Student: How does a nanobody grip a site where greasy leucines and prolines lie among charged and polar side chains? The target is a bacterial molybdenum cofactor carrier.

Target sequence: MSTASPVLVGAGALPELVMRDATTALAQQCRRPLLLHATGECPQTVLSETAARPEFVRLSGDAAVLHPSGGSWLEALADWQRPVLLMVNTRPDGGIPGSAAAYNALADRWRVPLIGLVQLGGDWTSADRIRDGLPWCGWIPQPLHPLREQALTAIAQRLLSSATTAGFGSV

Starting nanobody: QLQLVESGGGLVQAGGSLRLSCTASGSTGNMGWFRQGPGKEREFVAYISRSTGSTYYADSVKGRFTISRDNAKNTLYLQMNSLKSEDTAVYYCAALSYSVDDPYAVWGKGTRVTVSS

Tutor: It has to cover nonpolar surface while leaving polar groups a partner or access to water. Every structure and outcome discussed here is computed, not measured. Numbering is sequential along each chain, with no antibody scheme. Each round is compared with the parent, the best design up to that point.

Student: What happens with N30K and Y47L in the binder?

Tutor: The pair scores below the parent. Binder Asn30 hydrogen-bonds to target Asp123, while binder Tyr47 hydrogen-bonds to target Asp123 and His145 and rests against Pro146. Leucine cannot make those bonds, but the variant has no reliable pose, and the blame cannot be divided.

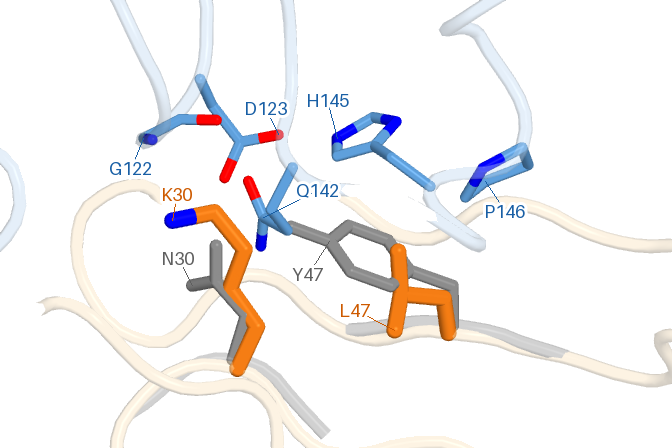
N30K and Y47L are overlaid on the parent's pose near target Asp123, His145 and Pro146, with old side chains gray, new ones orange and target residues blue. Only one of the repeated predictions is pictured each time, with dashes for its possible hydrogen bonds; some don't hold up in repeat predictions, and the text doesn't count them.

Student: And Y47L together with Y104W?

Tutor: That is expected to reduce affinity. Besides giving up the Tyr47 hydroxyl, the binder puts a larger ring in place of Tyr104, which lies against target Pro143. No dependable pose emerges, and either replacement could be responsible.

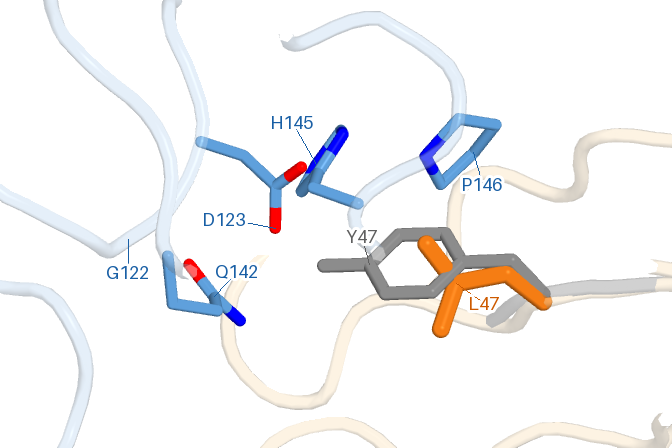
Y47L is laid onto the parent's pose beside target Asp123, His145 and Pro146.

Student: What does N30V do alone?

Tutor: It is predicted to be damaging. Valine is close to asparagine in size but cannot hydrogen-bond to target Asp123 through its side chain. The binder's placement becomes uncertain, so a need for polarity here is an inference.

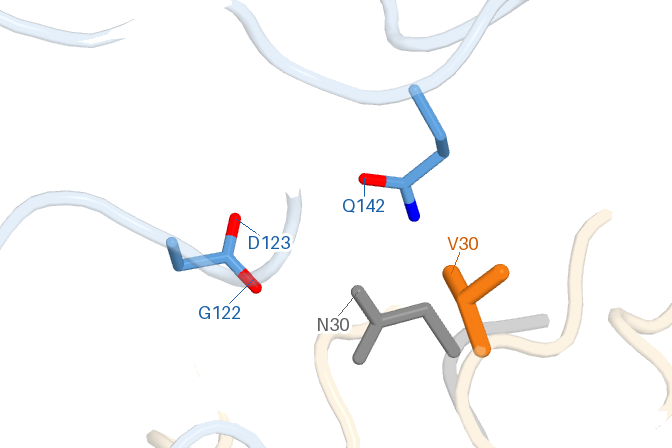
N30V is superimposed on the parent's pose near target Asp123 and Gln142.

Student: How does Y56H fare?

Tutor: It scores below the parent. Binder Tyr56 covers target Pro146 and Leu147, both nonpolar. Histidine's smaller, more polar ring probably suits them less well, though there is no trustworthy pose to confirm it.

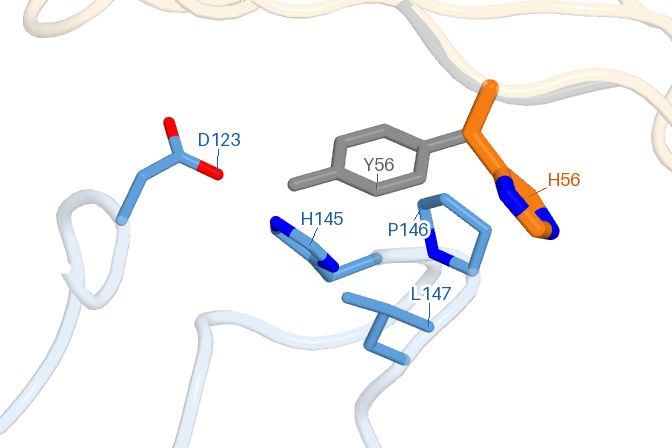
Y56H is shown on the parent's pose beside target Pro146 and Leu147.

Student: What about A105W?

Tutor: This replacement is expected to reduce affinity. Binder Ala105 only grazes target Leu144, and with tryptophan the complex cannot be modelled with confidence. The rigid double ring may be too large for the space.

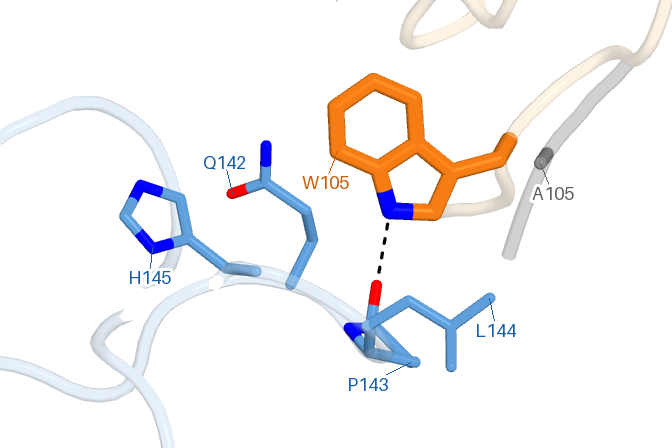
A105W appears with target Pro143 and Leu144.

Student: Suppose the replacement is Y47Q?

Tutor: It is predicted to be damaging. Glutamine can form hydrogen bonds, but lacks the broad face that tyrosine lays against target His145 and Pro146. No clear pose results, and polarity alone seems insufficient here.

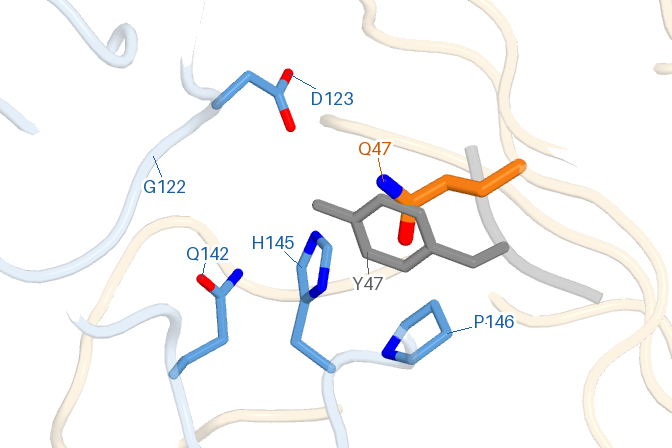
Y47Q is drawn near target Asp123, His145 and Pro146.

Student: What comes of Y104K with A105I?

Tutor: The pair scores above the parent and is carried forward. Binder Ile105 packs against target Pro143 and Leu144, where alanine hardly reached Leu144. Binder Lys104 gives up tyrosine's contact with target Pro143 and finds no steady partner.

The pose also shifts. Binder Asn30 moves its hydrogen bond from target Asp123 to Gln142, and binder Thr52 bonds to Asp123 instead. Binder Tyr47 loses both hydrogen bonds but gains packing with target Leu144. Isoleucine's nonpolar fit is a plausible cause of the gain, but neither replacement is tested alone.

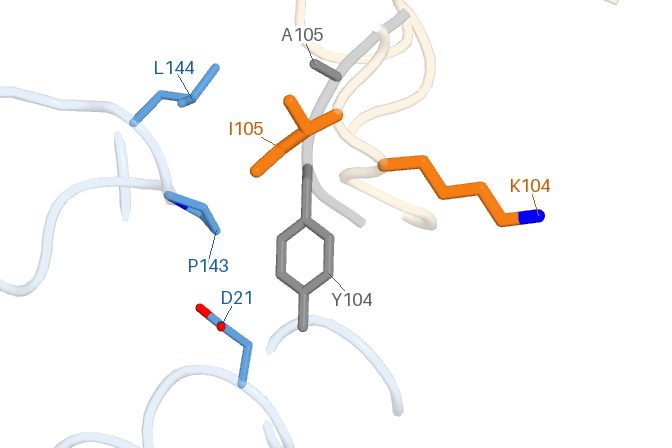
A105I and Y104K are shown with target Asp21, Pro143 and Leu144.

Student: How does Y47L do on this parent?

Tutor: It scores far below it. Binder Tyr47 now lies across target Leu144, His145 and Pro146, and the leucine variant has no credible pose. Since the tyrosine's hydrogen bonds to the target are already gone, its flat aromatic surface is probably what matters.

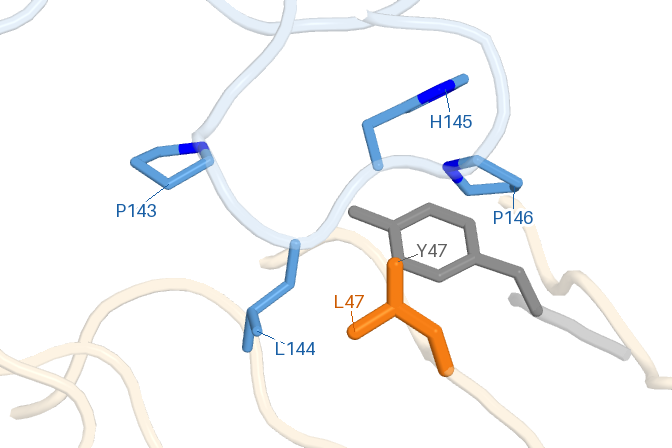
Y47L is seen beside target Leu144, His145 and Pro146.

Student: And L96V?

Tutor: On this parent it is predicted to be severely damaging. Binder Leu96 leans on target Gln142, and shortening it by a carbon leaves the binding mode unresolved. This particular design may depend on leucine's reach.

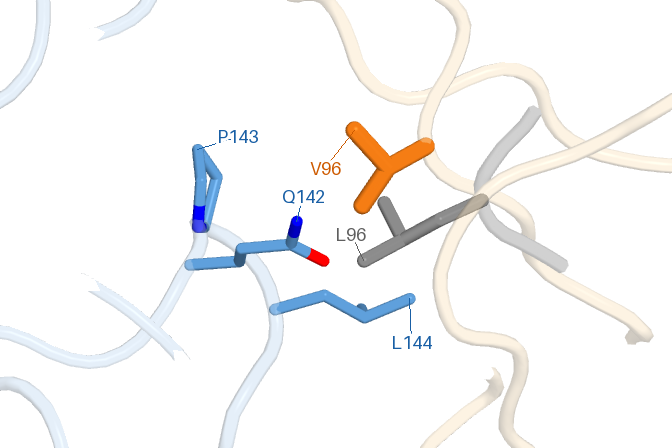
L96V is drawn with target Gln142, Pro143 and Leu144.

Student: What is the outcome of D102N?

Tutor: It is expected to reduce affinity. Binder Asp102 just brushes target Leu17, whereas asparagine packs against it, so the contacts do not explain the loss. The negative charge may contribute something that close contacts miss.

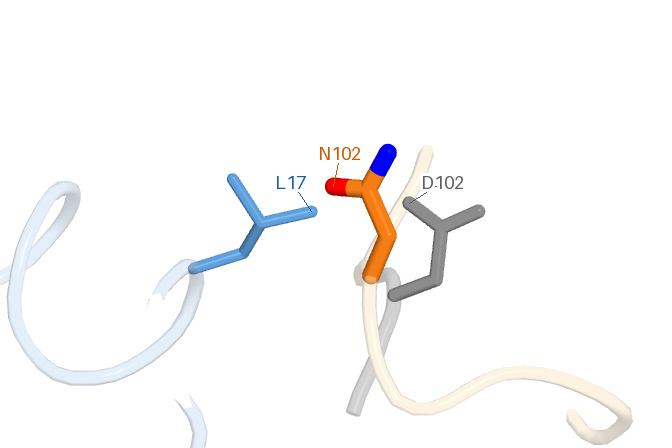
D102N appears next to target Leu17.

Student: How about N30D?

Tutor: This one is predicted to be advantageous, and it joins the parent. Binder Asn30's hydrogen bond to target Gln142 gives way to an aspartate that only skims Gln142 and Leu144. Elsewhere, binder Asp102 gains a salt bridge with target Arg20, and binder Ser54 takes over from Ser49 and Tyr56 in bonding to target Asp123. The benefit therefore looks indirect, perhaps arising from small adjustments across the interface.

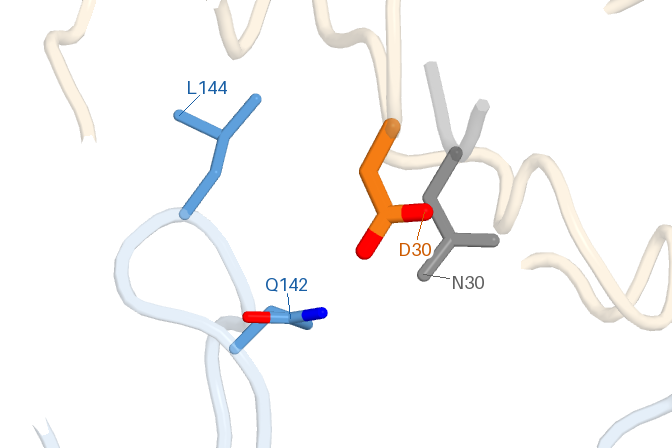
N30D is shown near target Gln142 and Leu144.

Student: What do D30E and S51I do together?

Tutor: They score below the parent. Binder Glu30 stays as marginal to the interface as the aspartate. Binder Ser51 scarcely meets target Pro92 and Asp93, while isoleucine presses on Asp93 and Gly94, and a hydrogen bond to target Asp123 passes from binder Ser54 back to Ser49. Setting a greasy group against a carboxylate may cost hydration, but the longer acid could equally be at fault.

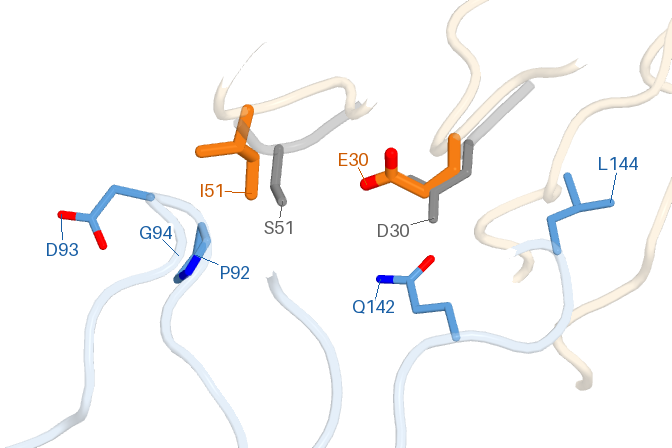
S51I and D30E are drawn with target Pro92, Asp93, Gly94, Gln142 and Leu144.

Student: What happens in the round with G32F?

Tutor: It is expected to reduce affinity sharply. Binder Gly32 lightly touches target Leu144, and the phenylalanine variant cannot be placed reliably. Glycine takes little room and allows unusual backbone angles, so a large ring could crowd the interface or strain the binder.

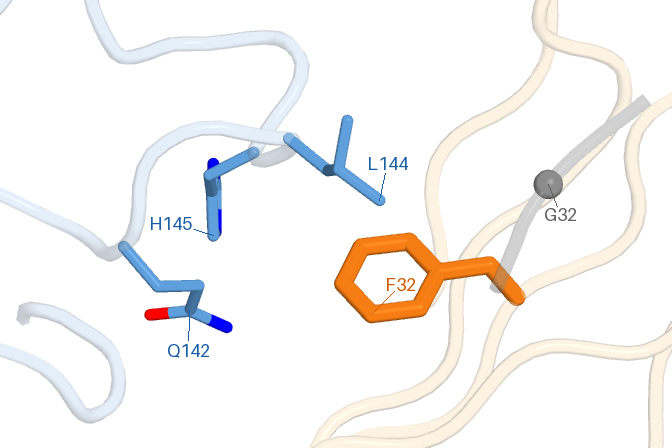
G32F is seen near target Gln142, Leu144 and His145.

Student: And with S99D?

Tutor: It is predicted to be tolerated, with no gain, so the parent stays. Binder Ser99 grazes target Leu17, and aspartate has no lasting contact. Binder Ser51, Asp101 and Asp102 gain packing with target Asp93, Pro15 and Leu17, respectively. Meanwhile the salt bridge to target Arg20 disappears, as does binder Pro103's contact with target Asp21. These changes may cancel out.

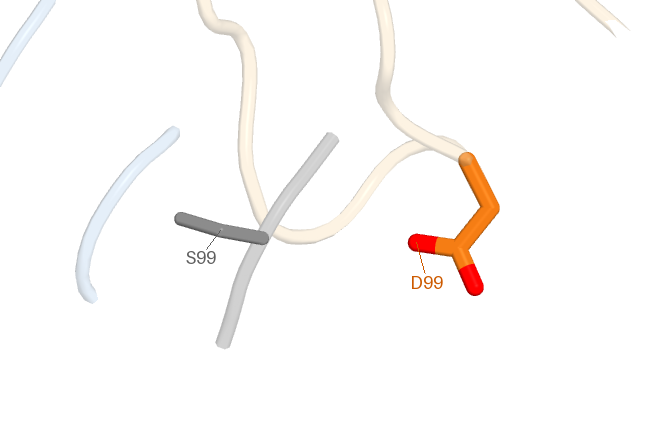
S99D is shown with the parent laid onto the new pose and no target residue close enough to draw.

Student: What about L96F with S99L?

Tutor: The pair scores about level with the parent and is not kept. Binder Leu96 by now touches target Gln142, Pro143 and Leu144, and phenylalanine retains the first two. Binder Leu99 has no stable partner. The backbone of binder Asp30 gains a hydrogen bond to target Gln142, and binder Ser51 and Tyr98 pick up target Asp93 and Leu17, respectively. The same contacts with target Arg20 and Asp21 are lost as in the previous round, which suggests another even trade.

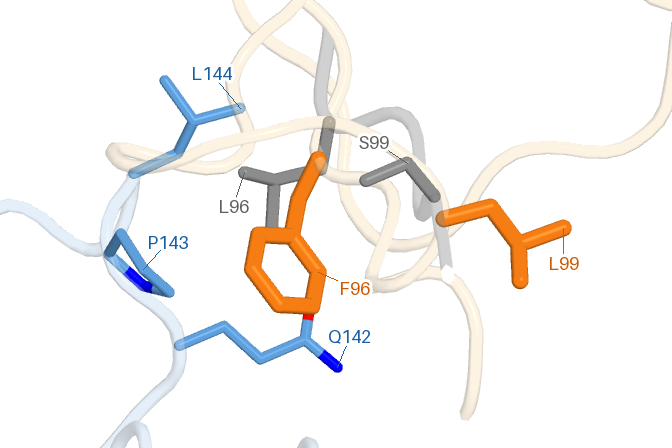
L96F and S99L appear with target Gln142, Pro143 and Leu144.

Student: How does P103I fare?

Tutor: It is expected to enhance affinity, and the variant becomes the parent. Binder Pro103 sits against target Asp21 and Pro143. Isoleucine keeps both and adds target Leu17, spanning a helix and a loop. The extra nonpolar contact plausibly outweighs the loss of binder Asp102's salt bridge to target Arg20, although removing proline also frees the backbone.

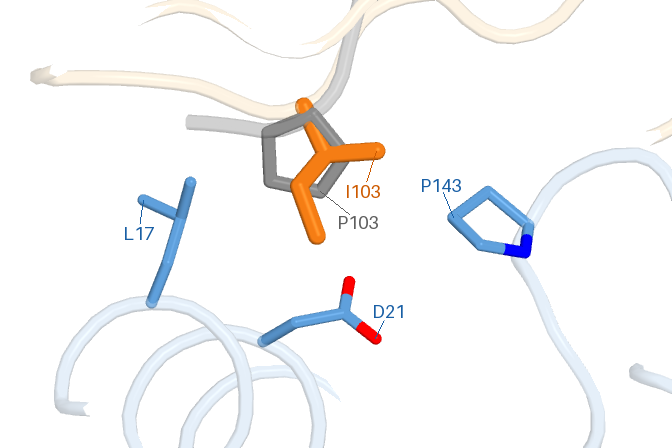
P103I is drawn among target Leu17, Asp21 and Pro143.

Student: What does L96V do in this background?

Tutor: Here it is predicted to be tolerated, though the parent keeps leucine. Valine holds on to target Pro143 but no longer packs against Gln142 or Leu144, while binder Asp30 gains a backbone hydrogen bond to target Gln142. The earlier parent, where the same replacement is predicted to do severe damage, lacks N30D and P103I. One or both apparently make leucine's reach less important.

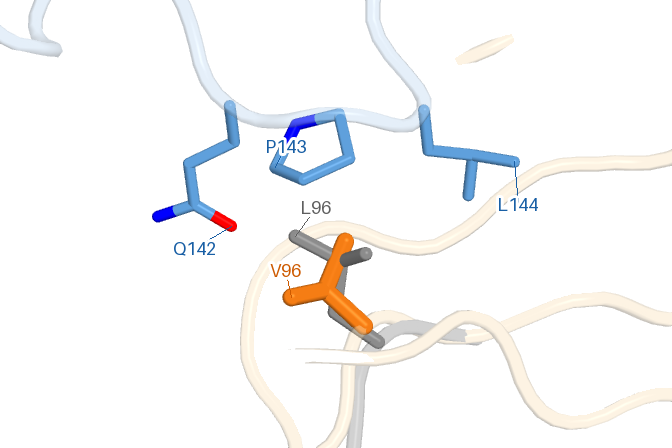
L96V is shown beside target Gln142, Pro143 and Leu144.

Student: And D30L combined with L96F?

Tutor: That combination scores far below the parent. Binder Asp30 lies at the fringe of target Gln142 and Leu144, both of which binder Leu96 packs against, and the variant has no convincing pose. Suspicion falls on D30L, given the result for N30V and the tolerance of L96F alongside S99L, but this round does not isolate it.

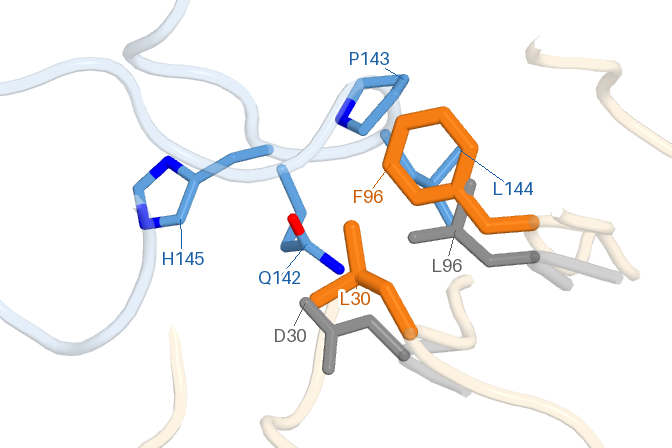
L96F and D30L are overlaid on the parent's pose near target Gln142, Pro143 and Leu144.

Student: Which design ranks highest overall?

Tutor: The one carrying N30D, P103I, Y104K and A105I. It scores far above the starting nanobody, and its interface is predicted with confidence.

Its sequence is: QLQLVESGGGLVQAGGSLRLSCTASGSTGDMGWFRQGPGKEREFVAYISRSTGSTYYADSVKGRFTISRDNAKNTLYLQMNSLKSEDTAVYYCAALSYSVDDIKIVWGKGTRVTVSS

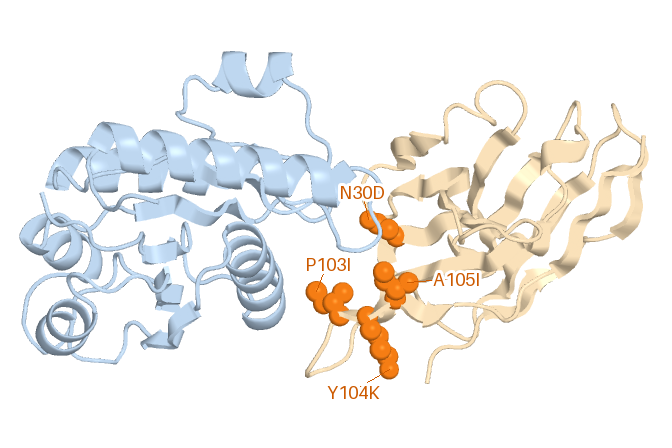
The whole final complex is shown with the target pale blue, the binder pale orange and the side chains that differ from the start as orange spheres.

Student: So what does this target want from a binder?

Tutor: The predictions favor nonpolar cover for the target stretch from Gln142 to Leu147. Binder Phe34, Tyr47, Ala94, Leu96 and Ile105 surround target Leu144, while the rings of binder Phe44, Tyr47 and Tyr56 meet target Pro146. A branched aliphatic side chain at binder position 103 links target Pro143 to the helix bearing Leu17 and Asp21.

Polar partners complete the modelled interface. Binder Thr52 and Ser54 hydrogen-bond to target Asp123, binder Tyr98 to target Gln142, and the backbone of binder Asp101 to target Arg20.

On the binder, the predictions favor tyrosine at 47 and 56, aspartate at 30 and 102, isoleucine at 103, and Ile105 paired with Lys104. They disfavor greasy side chains at 30, a large ring at 32 and, at least in the starting design, tryptophan at 105. Position 99 looks permissive, whereas tolerance at 96 depends on the rest of the design, making leucine the safest choice there.